Client: What surface of the target does this minibinder cover? The target is a pyridoxamine 5'-phosphate oxidase N-terminal domain-containing protein from Sporomusaceae.

Target: MTNETQCTKSLITINSEIKDVILASPFIALASVSETGQPHLIVVGKVKEIRDDSHLVFGVYKMDVTRQNLSQTGDLQVVAVSGKVGYRFTGKAVVQDSELVFSIHQVDTLL

Starting binder: SSEILEQIEEELQKALKEAKKNGFPTEKLRKFALAAFDALMGALKSRNFSFTSDIFEEVKEKAEKAFDEIIKKQ

Predicted complex (target, then binder):
């Protein structure tokens, strides 16, 4: 196992290369887990918005279990892949006003 | 722990089938599946459902084998 990187609560801003991958990804995976360890994975089409280079915004259709998990823990993992490049984002998310707003705390490259 | 592995496999199978049905390129499904698995394990780790590195690798290998069988079977 690689060195465990400390997940920080500090907000990360992402560069244009990472943004391009997110926007070009045909599908984005959202992984959440309940407080009791029940994993849940959904696939969404496109990010609605990259806000302030630090937040990913999604619509909330067909997200009942994801929303329940987020209300309990707020933890979310997001994956985008375009071509040979992929990124996994770790952070917190809340659902407000029919939007899922994900705050990026950590970025890992998937090669 | 056996129950959690089974649920991870079920969630990944569901996501792969959905991606395939919605036109995600088959040749890229494996990479997407591995990335999605990594995300699920990250989510579990953030909730303090951590595994020793040996157990983590065993779970990963079983999940990858299950994915390969599903992708190969049409």
């Amino acid at each position: 196992m690689t060195n465990e990187t400390q997940c920080t609560k500090s907000l990360i801003t992402i560069n244009s290369e990472i943004k391009d991958v997110i926007l070009a990804s045909p599908f984005i995976a959202l992984a959440s887990v309940s407080e009791t360890g029940q994993p849940h994975l959904i696939v969404v089409g496109k990010v609605k918005e990259i806000r302030d280079d630090s937040h990913l915004v999604f619509g909330v259709y067909k997200m009942d279990v994801t929303r329940q998990n987020l209300s309990q823990t707020g933890d979310l993992q997001v994956v985008a892949v375009s071509g040979k490049v992929g990124y996994r984002f770790t952070g917190k998310a809340v659902v407000q006003d029919s939007e899922l707003v994900f705050s990026i705390h950590q970025v890992d490259t998937l090669l | 722990s056996s129950e959690i592995l089974e649920q991870i496999e079920e969630e990944l199978q569901k996501a792969l089938k959905e991606a395939k049905k919605n036109g995600f390129p088959t040749e890229k499904l494996r990479k997407f599946a591995l990335a999605a698995f990594d995300a699920l394990m990250g989510a579990l780790k953030s909730r303090n459902f951590s595994f020793t590195s040996d157990i983590f690798e065993e779970v990963k290998e079983k999940a990858e084998k299950a994915f390969d069988e599903i992708i190969k079977k049409q």

Consultant: Two helices of the 74-residue binder cover largely hydrophobic strands and their adjoining loops. The structures are modeled, so every effect on binding is a prediction. Each variant is compared with the reference, the best design so far.

Client: Binder loop residue Phe24 rests on target Pro26 and Phe27. What does F24P do?

Consultant: It ranks lower, with no reliable placement on the target. Losing the aromatic ring may be the cause.

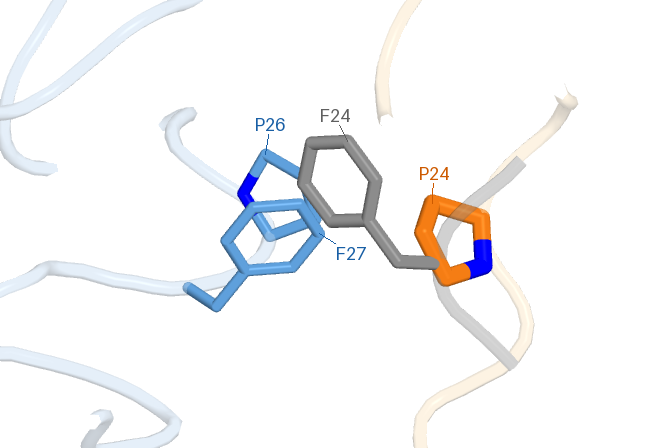
F24P is shown by target Pro26 and Phe27, with the old side chain gray, the new orange and target residues blue. The close-ups each come from a single predicted structure, whose polar contacts are dashed; some don't hold up in repeat predictions, and the text doesn't count them.

Client: In binder helix 1, Glu11 hydrogen-bonds to target His40 and the Leu41 backbone. What about E11R?

Consultant: That swap is expected to hurt. The pose is uncertain, but arginine cannot accept hydrogen bonds as a carboxylate does.

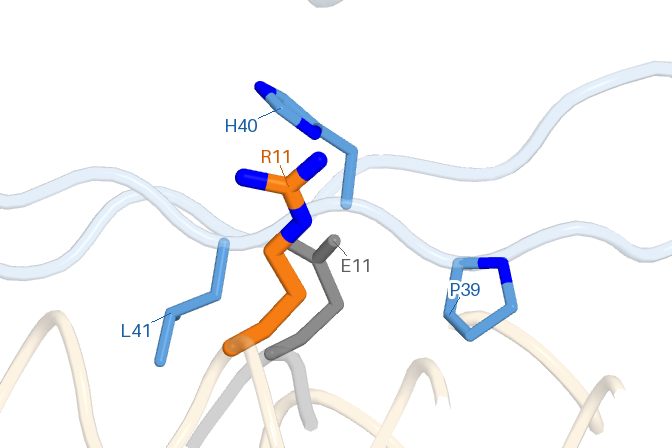
E11R appears with target Pro39, His40 and Leu41.

Client: And E11K, at the same glutamate?

Consultant: It ranks far lower, also without a dependable pose. Both results suggest a need for an acceptor here.

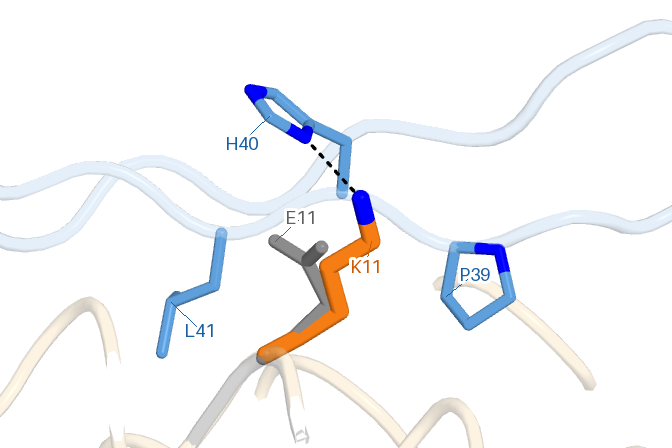
E11K appears with target Pro39, His40 and Leu41.

Client: Ala39, in binder helix 2, grazes target Ala31, Gln77, Val79 and Arg88. How does A39G fare?

Consultant: About the same, so alanine stays. Glycine grazes the same residues, suggesting the methyl contributes little.

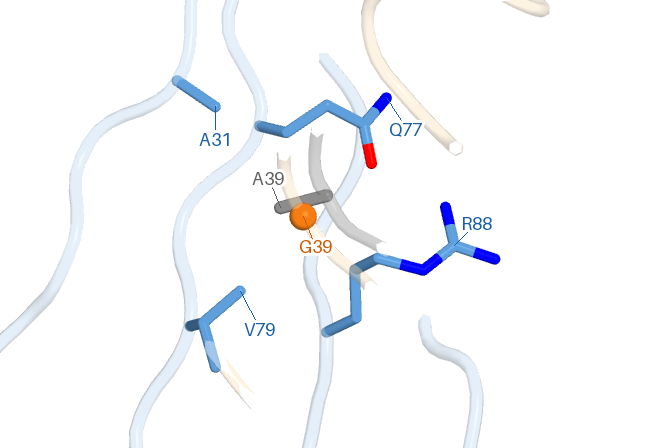
Target Ala31, Gln77, Val79 and Arg88 accompany A39G.

Client: Binder loop residue Phe49 lies against target Thr36 and Gly37. What about F49N?

Consultant: It is expected to hurt greatly. No clear pose emerges; a small amide probably cannot cover that target loop as a flat ring does.

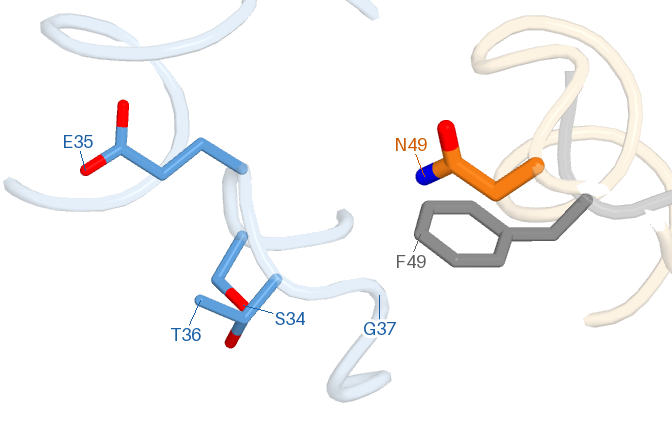
F49N is drawn with target Thr36 and Gly37.

Client: And A36I, where binder helix 2 meets target Leu41?

Consultant: This variant ranks far lower and has no trustworthy placement. Branched isoleucine may be too bulky for the gap.

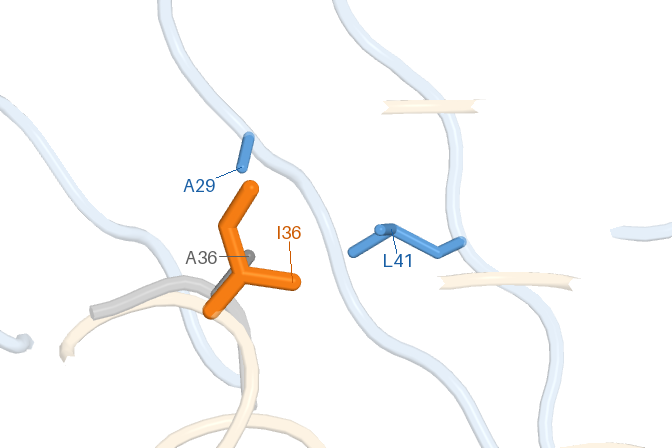
A36I appears beside target Ala29 and Leu41.

Client: Further along, binder Ala43 touches target Ala31, Ser32 and Val33. What does A43L do?

Consultant: It ranks far higher and becomes the reference. Leucine keeps those contacts and reaches target Asp75, Leu76 and Gln77, probably filling spare room across the strands. Binder Lys28 and Lys31 also gain contacts, though binder Asp38 loses its salt bridge to target Arg88.

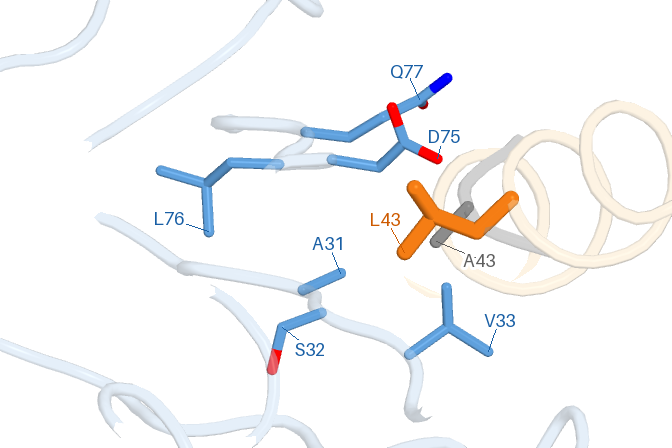
A43L is shown among target Ala31, Ser32, Val33, Asp75, Leu76 and Gln77.

Client: Asn22, in binder helix 1, touches target Phe27. What about N22Y?

Consultant: It ranks lower. Tyrosine adds target Val43 and a hydrogen bond to the Gly45 backbone, but binder Ile8, Lys28 and Lys31 lose contacts, which may outweigh the local gain.

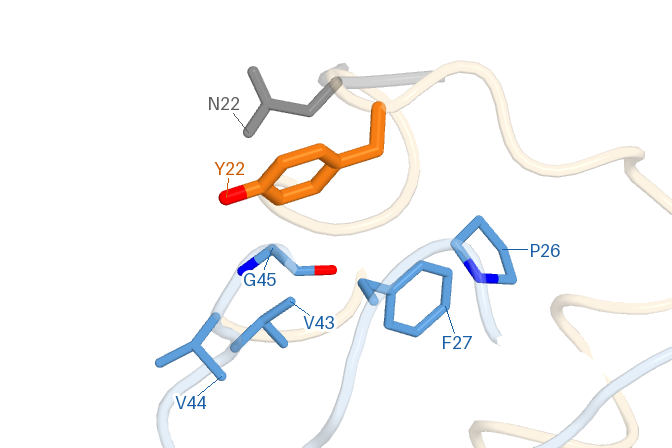
N22Y appears with target Phe27, Val43 and Gly45.

Client: Ser46, in binder helix 2, now just brushes target Asp75. And S46R?

Consultant: Expect it to hurt considerably. Arginine reaches target Thr90, while binder Ile8, Lys31 and Phe32 lose contacts, perhaps because accommodating it shifts the binder.

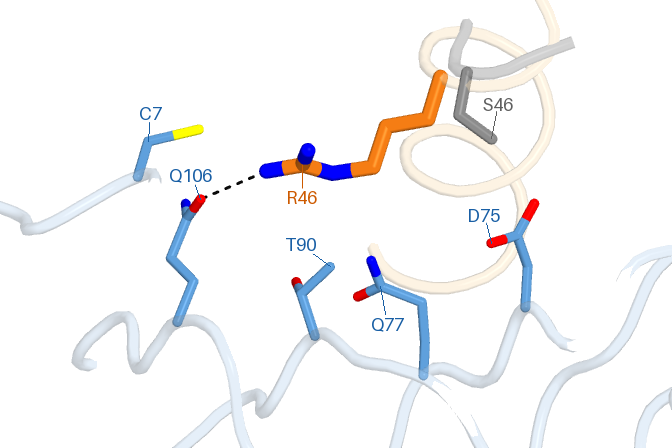
S46R is drawn with target Asp75 and Thr90.

Client: Binder Leu43 spans target Ala31 to Val33 and Asp75 to Gln77. How does L43F fare?

Consultant: It ranks far lower, with no convincing pose. The space that suits leucine seems too tight for a rigid ring.

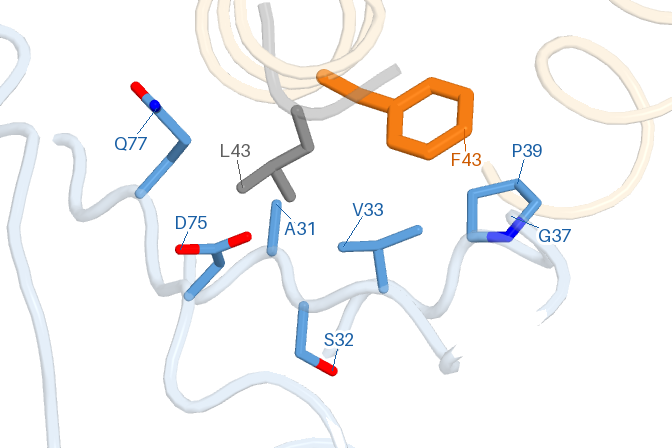
L43F appears among target Ala31, Val33, Asp75 and Gln77.

Client: What about F24P on this reference, where binder Phe24 touches only target Phe27?

Consultant: Here it ranks far lower. Proline meets target Pro26 and Phe27, and binder Leu29 and Arg47 gain contacts, but binder Lys28 and Phe32 lose target Val81. A reshaped loop may displace helix 2.

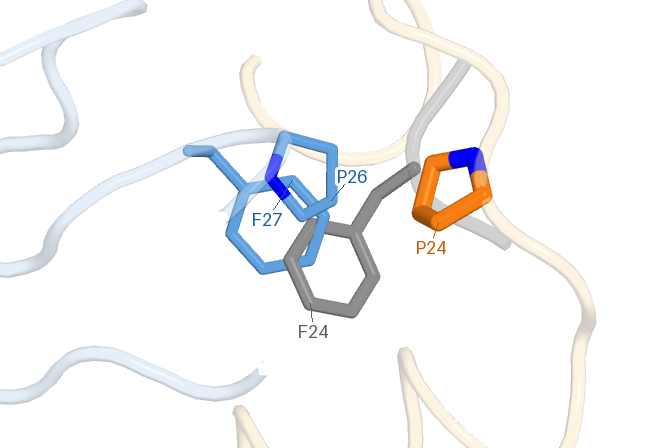
Target Pro26 and Phe27 accompany F24P.

Client: Asp38, in binder helix 2, leans on target Arg88. What does D38L do?

Consultant: It is expected to hurt badly. Leucine only skims target Arg88 and Leu110, and binder Lys31 loses the latter. Negative charge probably matters near that arginine even without a salt bridge.

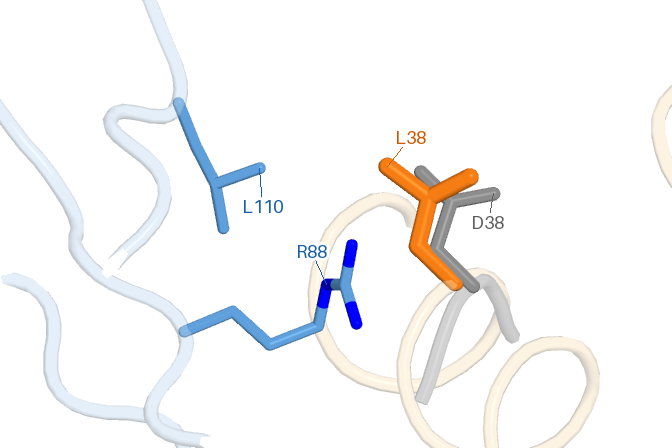
D38L is shown with target Arg88 and Leu110.

Client: On the same helix, binder Phe32 contacts target Ile28, Ala29, Val43, Val79 and Val81. And F32E?

Consultant: That variant ranks far lower. Its placement is unresolved, but burying a charge in this hydrophobic patch is likely costly.

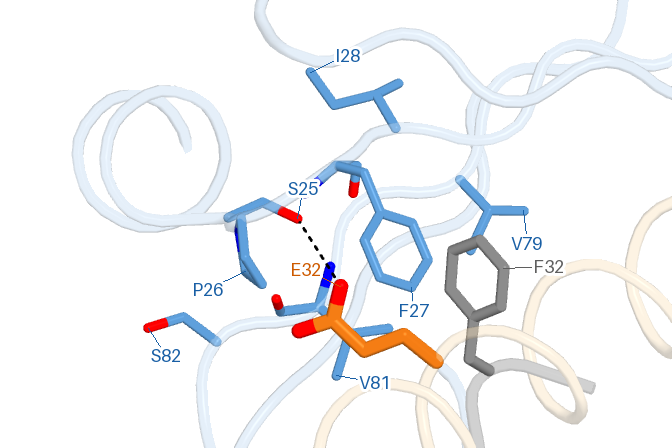
F32E appears with target Ile28, Val79 and Val81.

Client: What about F24W, replacing the binder's ring against target Phe27?

Consultant: It ranks far lower, without a reliable pose. Tryptophan may be too large, where proline offers too little surface or flexibility.

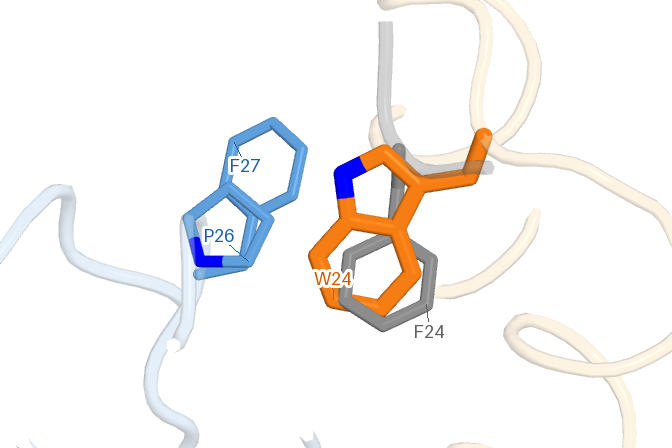
F24W is drawn beside target Pro26 and Phe27.

Client: Leu12, in binder helix 1, sits against target Leu41. How does L12M fare?

Consultant: The swap is expected to hurt substantially. Methionine hardly reaches that leucine, and binder Lys28 and Phe32 lose target Val81. Leucine's branched shape may help seat the helices.

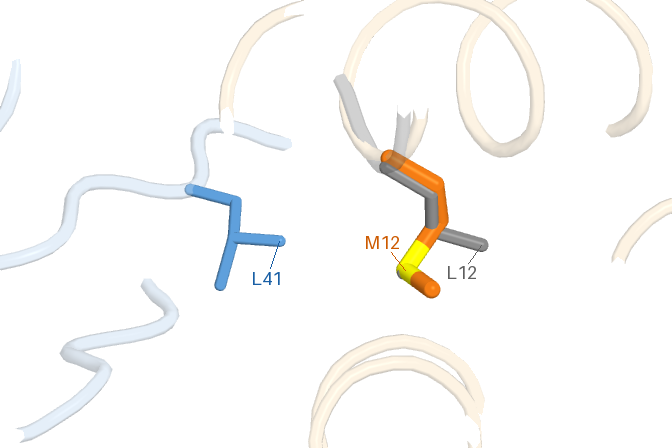
L12M appears next to target Leu41.

Client: Lys31, in binder helix 2, touches target Leu110. What about K31L?

Consultant: It ranks lower. Leucine keeps that contact and adds target Val81, which binder Lys28 loses. This trade doesn't clearly explain the result.

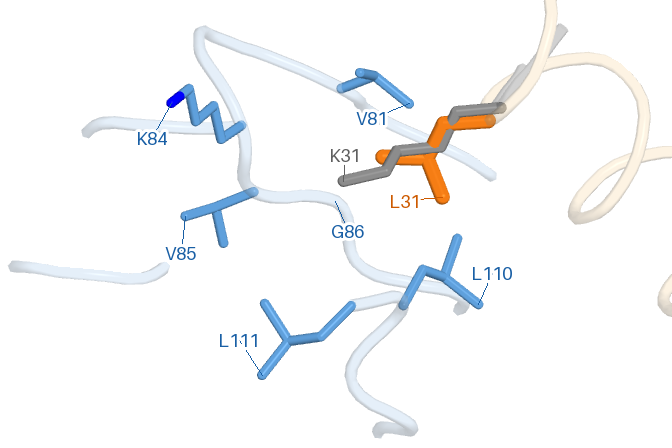
K31L is shown with target Val81, Lys84 and Leu110.

Client: Gly42, in binder helix 2, grazes target Gln77. What does G42D do?

Consultant: It is expected to help, and joins Leu43 in the reference. Aspartate forms a salt bridge with target Arg88, a likely source of the gain. Replacing glycine may also steady the helix.

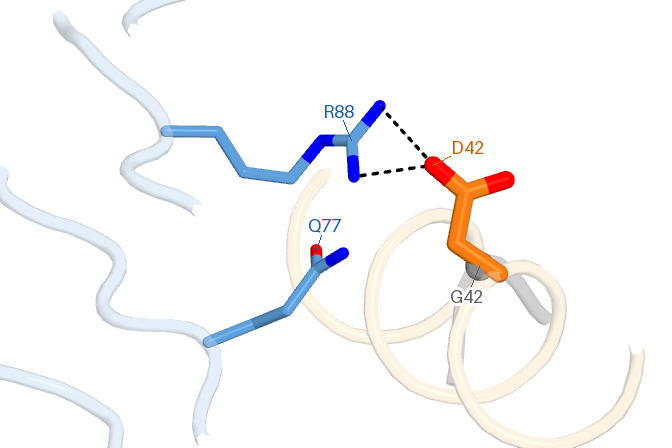
G42D appears with target Gln77 and Arg88.

Client: Nearby, binder Leu44 rests on target Gly37. And L44M?

Consultant: It ranks far lower. Methionine meets target Pro39 instead. Binder Phe32 gains target Val79, but binder Leu12 loses target Leu41, and binder Arg47 loses its hydrogen bond to the target Glu35 backbone, suggesting a disturbed fit.

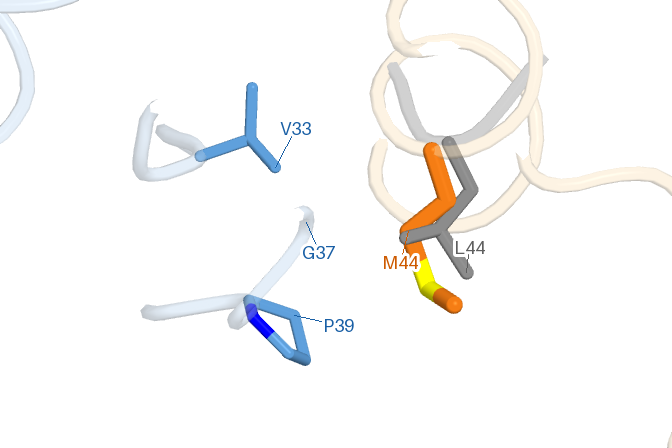
L44M is drawn with target Val33, Gly37 and Pro39.

Client: With Asp42 in place, binder Phe24 still touches target Phe27. How does F24P fare?

Consultant: It ranks lower. Proline keeps that contact, which binder Ala19 and Phe32 gain and Asn22 loses. Binder Phe32 also loses target Ile28, and binder Arg47 its hydrogen bond. Proline may again alter how the helices sit.

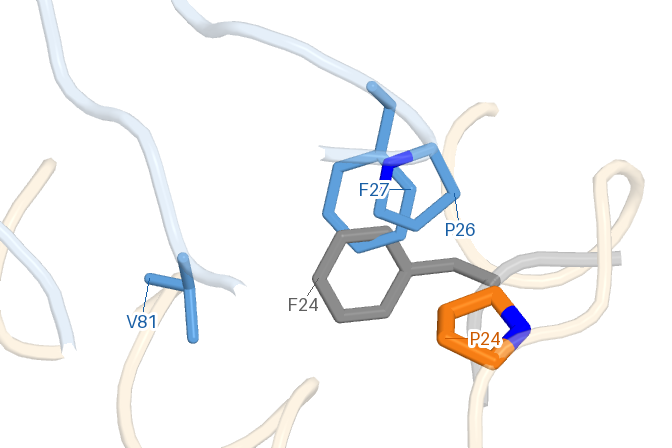
F24P appears with target Pro26, Phe27 and Val81.

Client: Which design is best overall?

Consultant: The one carrying A43L and G42D, which ranks far higher than the start and has a confidently predicted interface.

Final binder: SSEILEQIEEELQKALKEAKKNGFPTEKLRKFALAAFDALMDLLKSRNFSFTSDIFEEVKEKAEKAFDEIIKKQ

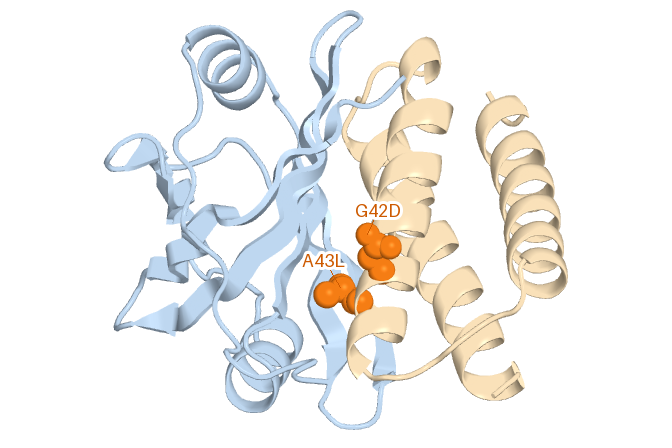
The whole complex shows the target in pale blue and the binder in pale orange, with A43L and G42D as orange spheres.

Client: What does this target want from a binder?

Consultant: The predictions favor closely fitted hydrophobic side chains: binder Leu43 across the strands bearing target Val33 and Gln77, binder Phe32 on the valine-rich patch, and binder Leu12 and a small Ala36 against target Leu41. Over the target's loops, they favor binder Phe24, Leu44 and Phe49.

They also favor carboxylates, with binder Glu11 at target His40 and the Leu41 backbone, and binder Asp38 and Asp42 near target Arg88.

On the binder, they argue against positive charge at 11, polar replacements at 32 and 49, proline at 24, methionine at 12 or 44, leucine at 31 or 38, and oversized side chains at 22, 24, 36, 43 or 46. An added contact is not expected to help by itself, since the fit elsewhere can suffer.